User: The target is nitrogen regulatory protein P-II: MQGYKLIAAIVPKGAAGRVMDAAREAGAEGGTILMARGTGVHEARRFFGITISSERELIVILTEQEKREAILDAVVRAGRLDEPARGIAFVLAVEEVTGIVHREEG

The starting binder is: SNLLVIRVRKKAKAEKAYNAKGPVRVVVEFRMEGKTLHIRILDLDTGEYSDYEVPDPAANGVLIEPIPN

Modelled complex:
């Protein structure tokens, strides 16, 4: 019965470090920064007919449910994700976590 | 093992990301295709999709495994 949440944030390249710092100040114990890229291949952009690619970073933070709100708020503020074209942050429920959380040797 | 495996439900509803004043957006796709993670965001106000690709998260120690139902 684990109350973990996965906080994910997609931010412009170069912003992930600052966002991760803010997350740690809000209670995150760690996170992973992954390369990501955005593609503009979708219906709303057909007037211009051009696919737009952008360099992004994905931040993945595994956190307990009670810390979720504070960490998400810090991520959104540090990334300015409520501004147009800055990115997005979202939360997913986690069904199961294995690996570093489960020690194989004592 | 150095690999963190995170399992999420394929149909789990993502919570809205924005705390207050952002556009209403939802995650409509969060899936692995081969080694690449694909994320699709729908802007409910404009109907526009935004697509993102994350190459090989497992190379950075994070495997994301969607679970049906």
């Amino acid at each position: 019965m684990q109350g973990y949440k996965l906080i994910a944030a997609i931010v412009p390249k170069g912003a992930a470090g600052r966002v991760m710092d803010a997350a740690r100040e809000a209670g995150a114990e760690g996170g992973t920064i992954l390369m990501a890229r955005g593609t503009g291949v979708h219906e709303a952009r057909r007037f211009f007919g051009i696919t737009i690619s952008s360099e992004r970073e994905l931040i993945v933070i595994l956190t307990e449910q009670e810390k979720r709100e504070a960490i998400l708020d810090a991520v959104v503020r540090a990334g300015r994700l409520d501004e147009p074209a800055r990115g997005i942050a979202f939360v997913l429920a986690v069904e199961e976590v294995t690996g570093i959380v489960h020690r194989e040797e004592g | 093992s150095n690999l963190l495996v995170i399992r999420v439900r394929k149909k789990a509803k993502a919570e809205k990301a924005y705390n207050a004043k952002g556009p209403v957006r939802v995650v409509v796709e969060f899936r692995m295709e081969g080694k690449t993670l694909h994320i699709r965001i729908l802007d409910l106000d404009t109907g526009e999709y935004s697509d993102y690709e994350v190459p090989d998260p497992a190379a950075n120690g994070v495997l994301i495994e969607p679970i049906p139902n």

Advisor: All structures and binding effects here are computed, not measured, and may be mistaken.

User: Binder Arg9 forms a salt bridge with target Glu95. Which binds more tightly, the R9H mutant or the starting design, our reference?

Advisor: The reference is predicted to. His9 still touches and hydrogen-bonds to Glu95, but the salt bridge is gone, probably because histidine is mostly uncharged.

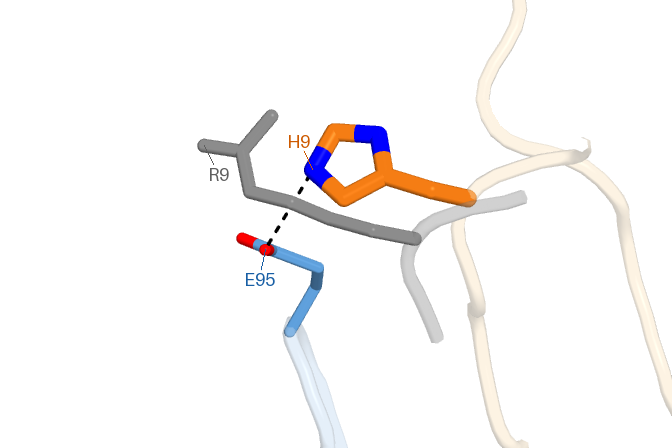
R9H beside target Glu95, with the old side chain gray, the new one orange and the target blue. In every panel, a dashed line is a polar contact in that particular model; some don't hold up in repeat predictions, and the text doesn't count them.

User: Binder Ile6 rests on target Leu6 and Val94, Lys16 grazes target Leu72 and Ala89, and Ile39 meets target Ile10 and Phe90. Is binding preserved in I6R/K16R/I39V?

Advisor: No, predicted binding is reduced, and no reliable pose emerges. A charge in Ile6's hydrophobic site is a plausible cause, though the edits aren't separated.

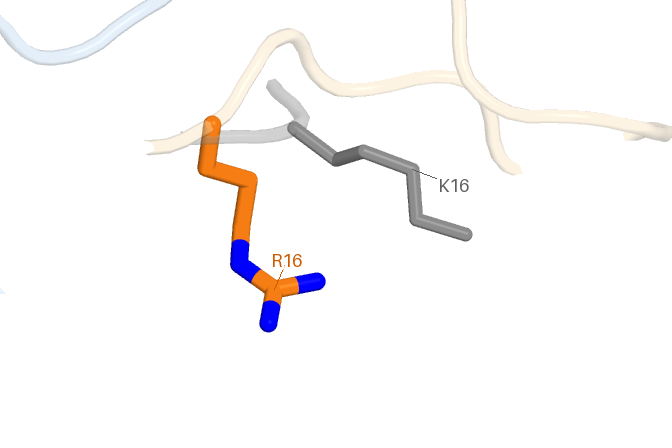
K16R, with no target residue near enough to draw.

User: Would I6P alone, at that same contact with target Leu6 and Val94, be a gain or a loss?

Advisor: A predicted loss, with no trustworthy placement of the binder. Proline lacks a backbone NH and likely distorts the first strand, which pairs with the target's backbone.

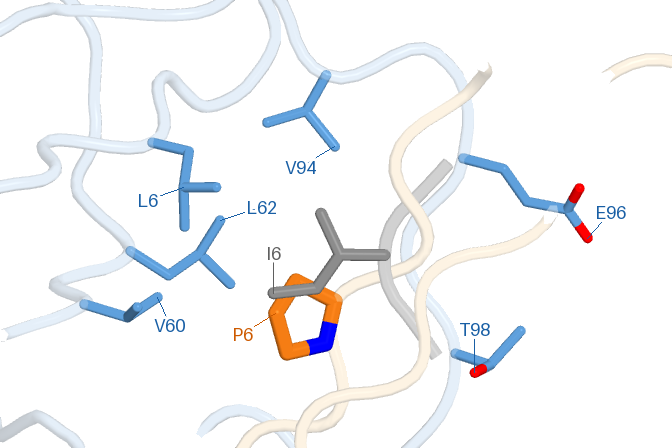
I6P among target Leu6, Val60, Leu62 and Val94.

User: I6F/E15A/V62F changes Ile6 along with binder Glu15, which salt-bridges target Arg68, and binder Val62, which touches target Thr32. Does it attach better?

Advisor: No, it is expected to attach less well. Both phenylalanines find hydrophobic partners around target Leu6, but Ala15 loses the salt bridge and a backbone hydrogen bond to target Val91. Those losses, or crowding by the rings, may outweigh the added packing.

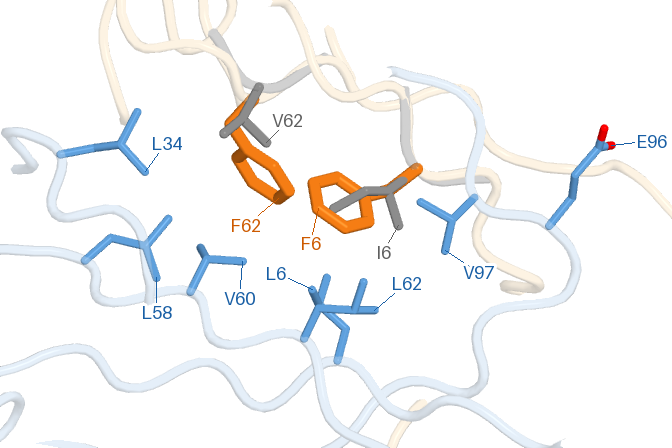
I6F/V62F with target Leu6, Leu34, Val60, Leu62 and Val97.

User: Binder Leu4 lies against target Val97, while Arg9 and Glu53 salt-bridge target Glu95 and Arg37. How does L4A/R9Q/E53M alter the interaction?

Advisor: The modelled interaction is diminished. Ala4 hardly reaches the target, Gln9 hydrogen-bonds to Glu95, and Met53 keeps the backbone bond to Arg37 while touching target Thr39. Losing both salt bridges and the leucine's packing together probably accounts for it.

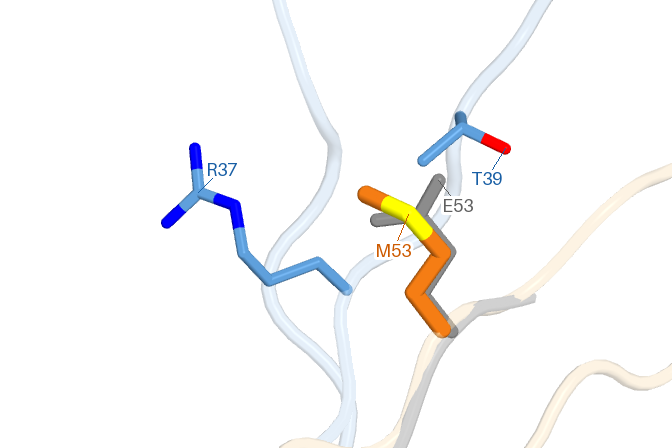
E53M beside target Arg37 and Thr39.

User: I6W/E15G/A17T replaces the binder's packed Ile6, salt-bridged Glu15 and Ala17, which skims the target near Phe90. Would I regret ordering it?

Advisor: Probably; predicted binding gets worse, and the pose is uncertain. Tryptophan may be too bulky and glycine may loosen the third strand, but neither is tested alone.

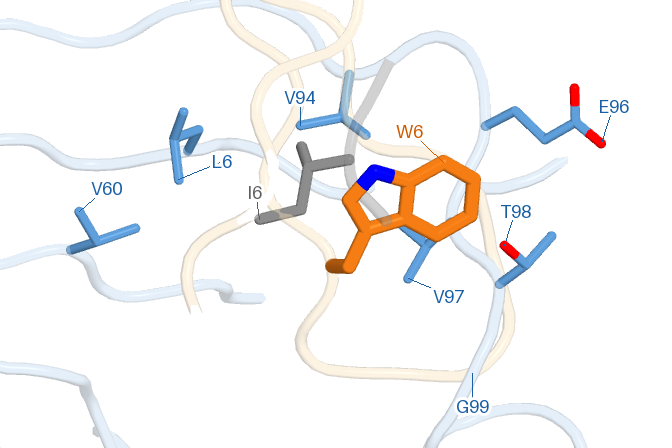
I6W laid onto the earlier pose, near target Leu6, Val60 and Val94.

User: Binder Leu3 brushes target Thr98 and Gly99, Leu4 meets target Val97, and Ile39 meets target Ile10 and Phe90. Which binds more tightly, L3E/L4Q/I39L or the reference?

Advisor: The reference, by prediction. Glu3 and Gln4 make only glancing contact, and Leu39 keeps Phe90 but loses Ile10. Thinner hydrophobic packing is the likely cost.

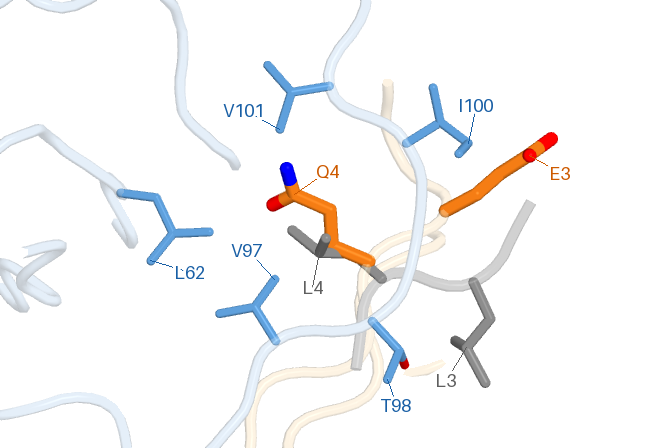
L3E/L4Q near target Leu62, Val97, Thr98 and Ile100.

User: Is binding preserved when I6M replaces the isoleucine against target Leu6 and Val94?

Advisor: Yes, predicted binding is essentially preserved, and the reference stays. Met6 keeps both contacts, suggesting that a flexible hydrophobic side chain of similar size can stand in.

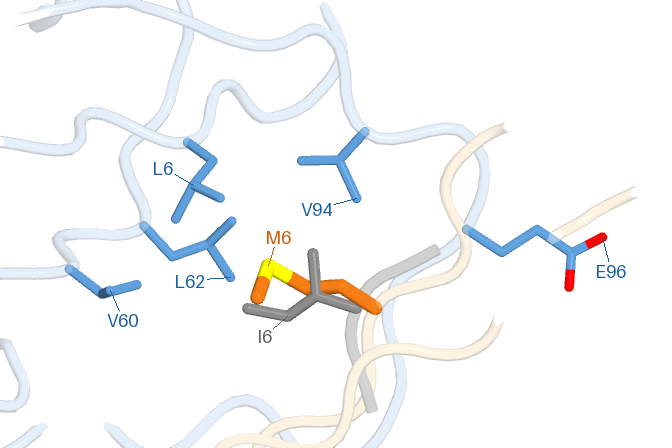
I6M among target Leu6, Val60, Leu62 and Val94.

User: Binder Tyr18 leans on target Val76, His38 has no lasting target contact, and Asp51 pairs its backbone with target Thr39. Is Y18R/H38F/D51E a gain or a loss?

Advisor: A large predicted gain, and this mutant becomes the reference. Glu51, on the sixth strand, keeps the pairing and adds a hydrogen bond with Thr39, while neither Arg18 nor Phe38 touches the target consistently. Binder Lys16 and Ala17 now settle against target Ile88 and Leu72, though some packing on target Phe90 is lost. The third strand may sit better, but no single edit can take the credit.

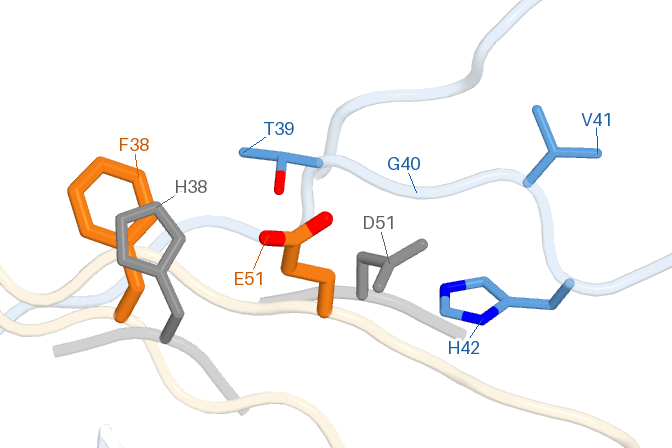
H38F/D51E with target Thr39, Gly40, Val41 and His42.

User: Binder Leu4 now contacts target Leu62 and Val97, Val5 pairs its backbone with target Thr98, and Ile64 grazes target Val60. Does the binder attach better after L4N/V5Y/I64G?

Advisor: No, it is predicted to attach far less well, with no dependable pose. Asparagine may give up the first strand's hydrophobic grip, and glycine may destabilize the seventh strand.

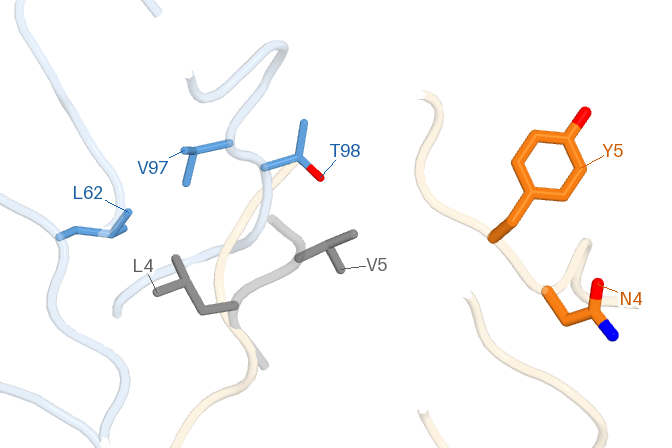
L4N/V5Y laid onto the earlier pose, beside target Leu62, Val97 and Thr98.

User: Binder Ile6 sits against target Leu6, Leu62 and Val94, while Leu3 and Glu48 only skim the target near Gly99 and His42. State how L3I/I6K/E48K alters the interaction.

Advisor: The computed interaction is greatly diminished. The pose shifts, Lys6 scarcely reaches target Glu96, and Ile3 and Lys48 have no stable partners. Backbone bonds to target Glu96 and Thr98 break, plausibly because the hydrophobic site rejects lysine's charge and the first strand is displaced.

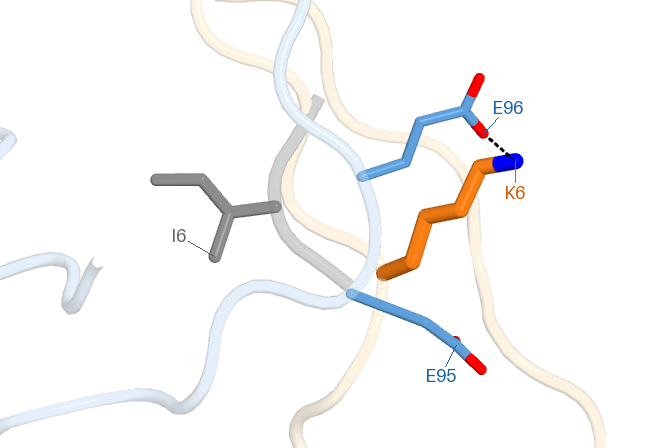
I6K near target Glu95 and Glu96, with the old binder laid onto the new pose.

User: Binder Phe30 rests on target Leu92, Asn19 brushes target Val76 and Asp82, and Tyr49 brushes target Val41 and His42. Is N19L/F30I/Y49F an order I'd regret?

Advisor: Probably; predicted binding gets far worse. Ile30 still meets Leu92, and Leu19 and Phe49 remain peripheral. Binder Lys16 and Ala17 lose their packing on target Ile88 and Leu72, hinting at a rearrangement, but contacts at the edited positions explain little.

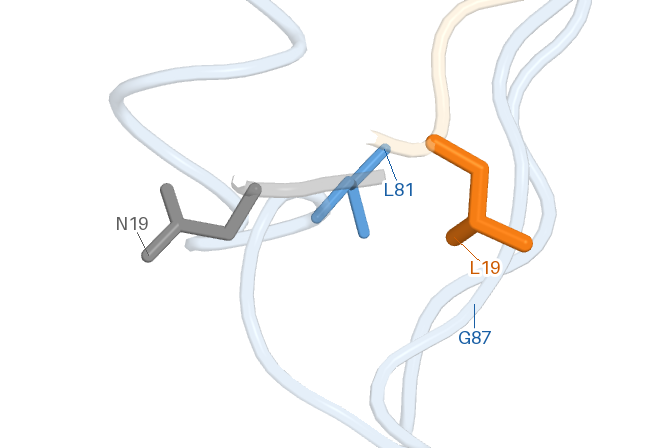
N19L near target Leu81 and Gly87, with the old binder laid onto the new pose.

User: Binder Lys21 sits in a loop without a persistent target contact. Which binds more tightly, K21D or the reference?

Advisor: K21D, by a wide predicted margin, so it joins Y18R/H38F/D51E in the reference. Asp21 has no steady partner either. Elsewhere, binder Glu15 gains a salt bridge to target Lys5 and binder Lys16 meets target Glu69, while some hydrophobic contacts lapse. The charge reversal may act through loop shape or longer-range electrostatics; direct contacts don't explain it.

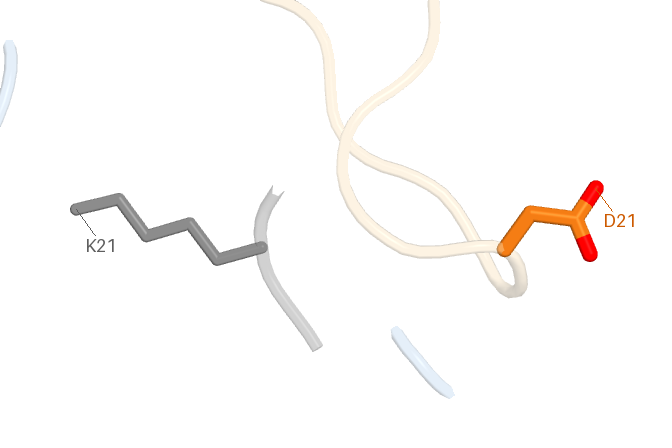
K21D with the old binder laid onto the new pose and no target residue near enough to draw.

User: Binder Leu3 grazes target Thr98 and Gly99, Arg9 salt-bridges target Glu95, and Tyr52 lies on target Ile10, Gly38 and Arg56. Is binding preserved in L3E/R9M/Y52M?

Advisor: No, it is predicted to fall sharply. Glu3 stays marginal, Met52 keeps tyrosine's partners and adds target Ala36 and Arg37, and Met9 touches Glu95 without a salt bridge. The missing charge echoes R9H, though losing the aromatic ring, or binder Lys16's salt bridge to target Glu69, may also matter.

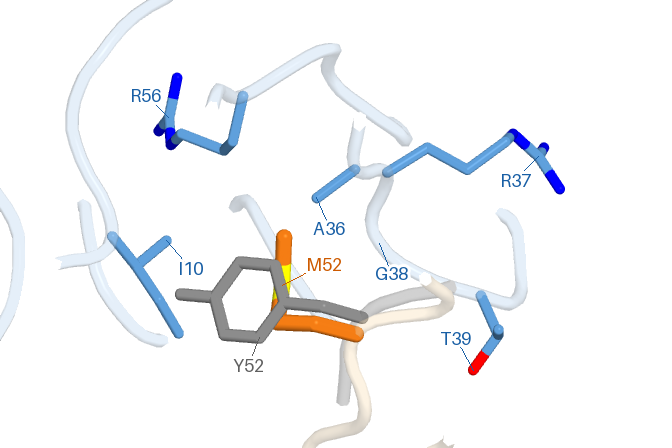
Y52M among target Ile10, Ala36, Arg37, Gly38 and Arg56.

User: Binder Ile6 now contacts target Val94, Val28 contacts target Phe90 and Leu92, and Ile67 contacts target Glu95. Would I6N/V28F/I67L be a gain or a loss?

Advisor: A large predicted loss. Phe28 and Leu67 keep their partners, whereas Asn6 only skims its site. A polar amide likely suits that hydrophobic surface poorly, though crowding by Phe28 can't be excluded.

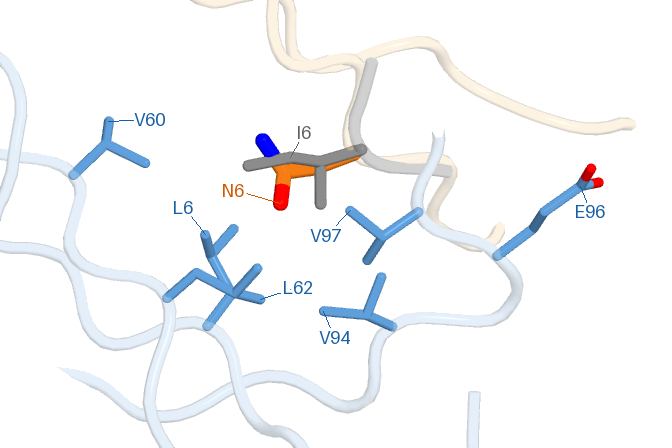
I6N among target Leu6, Leu62, Val94 and Val97.

User: Binder Glu53 touches target Thr39 and holds target Arg37 by both backbone bond and salt bridge. Does the binder attach better after E53Q?

Advisor: No, it is expected to attach about as before, so the reference stays. Gln53 retains only the backbone bond, suggesting this salt bridge adds little.

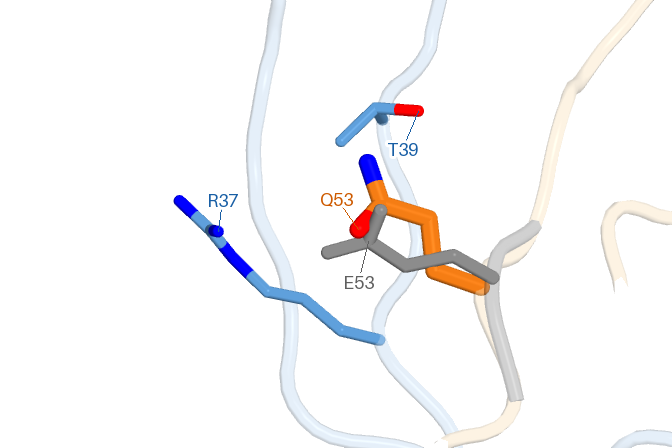
E53Q beside target Arg37 and Thr39.

User: Which design is best overall, and what does this target want?

Advisor: Y18R/K21D/H38F/D51E, which has a confidently modelled interface and is predicted to bind far better than the start: SNLLVIRVRKKAKAEKARNADGPVRVVVEFRMEGKTLFIRILDLDTGEYSEYEVPDPAANGVLIEPIPN

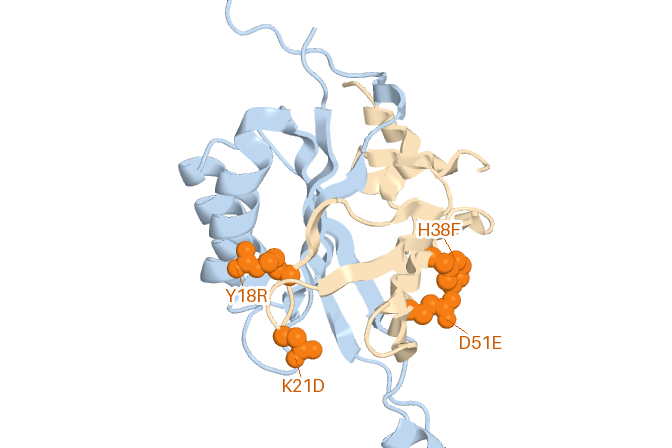
The whole final complex, with the target pale blue, the binder pale orange and the Y18R/K21D/H38F/D51E side chains as orange spheres.

The predictions favor a binder whose strands pair with the target's backbone. Binder Val5 and Arg7 pair with target Glu95, Glu96 and Thr98; binder Glu15, Lys16 and Arg18 with target Val91 and Ala89; and binder Glu51 and Glu53 with target Arg37, Thr39 and Gly40.

Beside those pairings, they favor hydrophobic side chains: leucine at binder position 4, isoleucine or methionine at 6, and binder Val28, Phe30 and Ile41 over target Ile88, Phe90 and Leu92. Among charges, binder Arg9 opposite target Glu95 has direct support, as does aspartate over lysine at binder position 21, while 53 tolerates glutamine. Binder Glu15, Lys16 and Arg18 end up salt-bridged to target Lys5, Glu69 and Asp73, though Arg18, Phe38 and Glu51 are supported only as a set.

The predictions disfavor proline at binder position 6 and losing the charge at 9. Less certainly, since those edits come in groups, they also disfavor charged, polar or aromatic residues at 6 and small or polar ones at 4.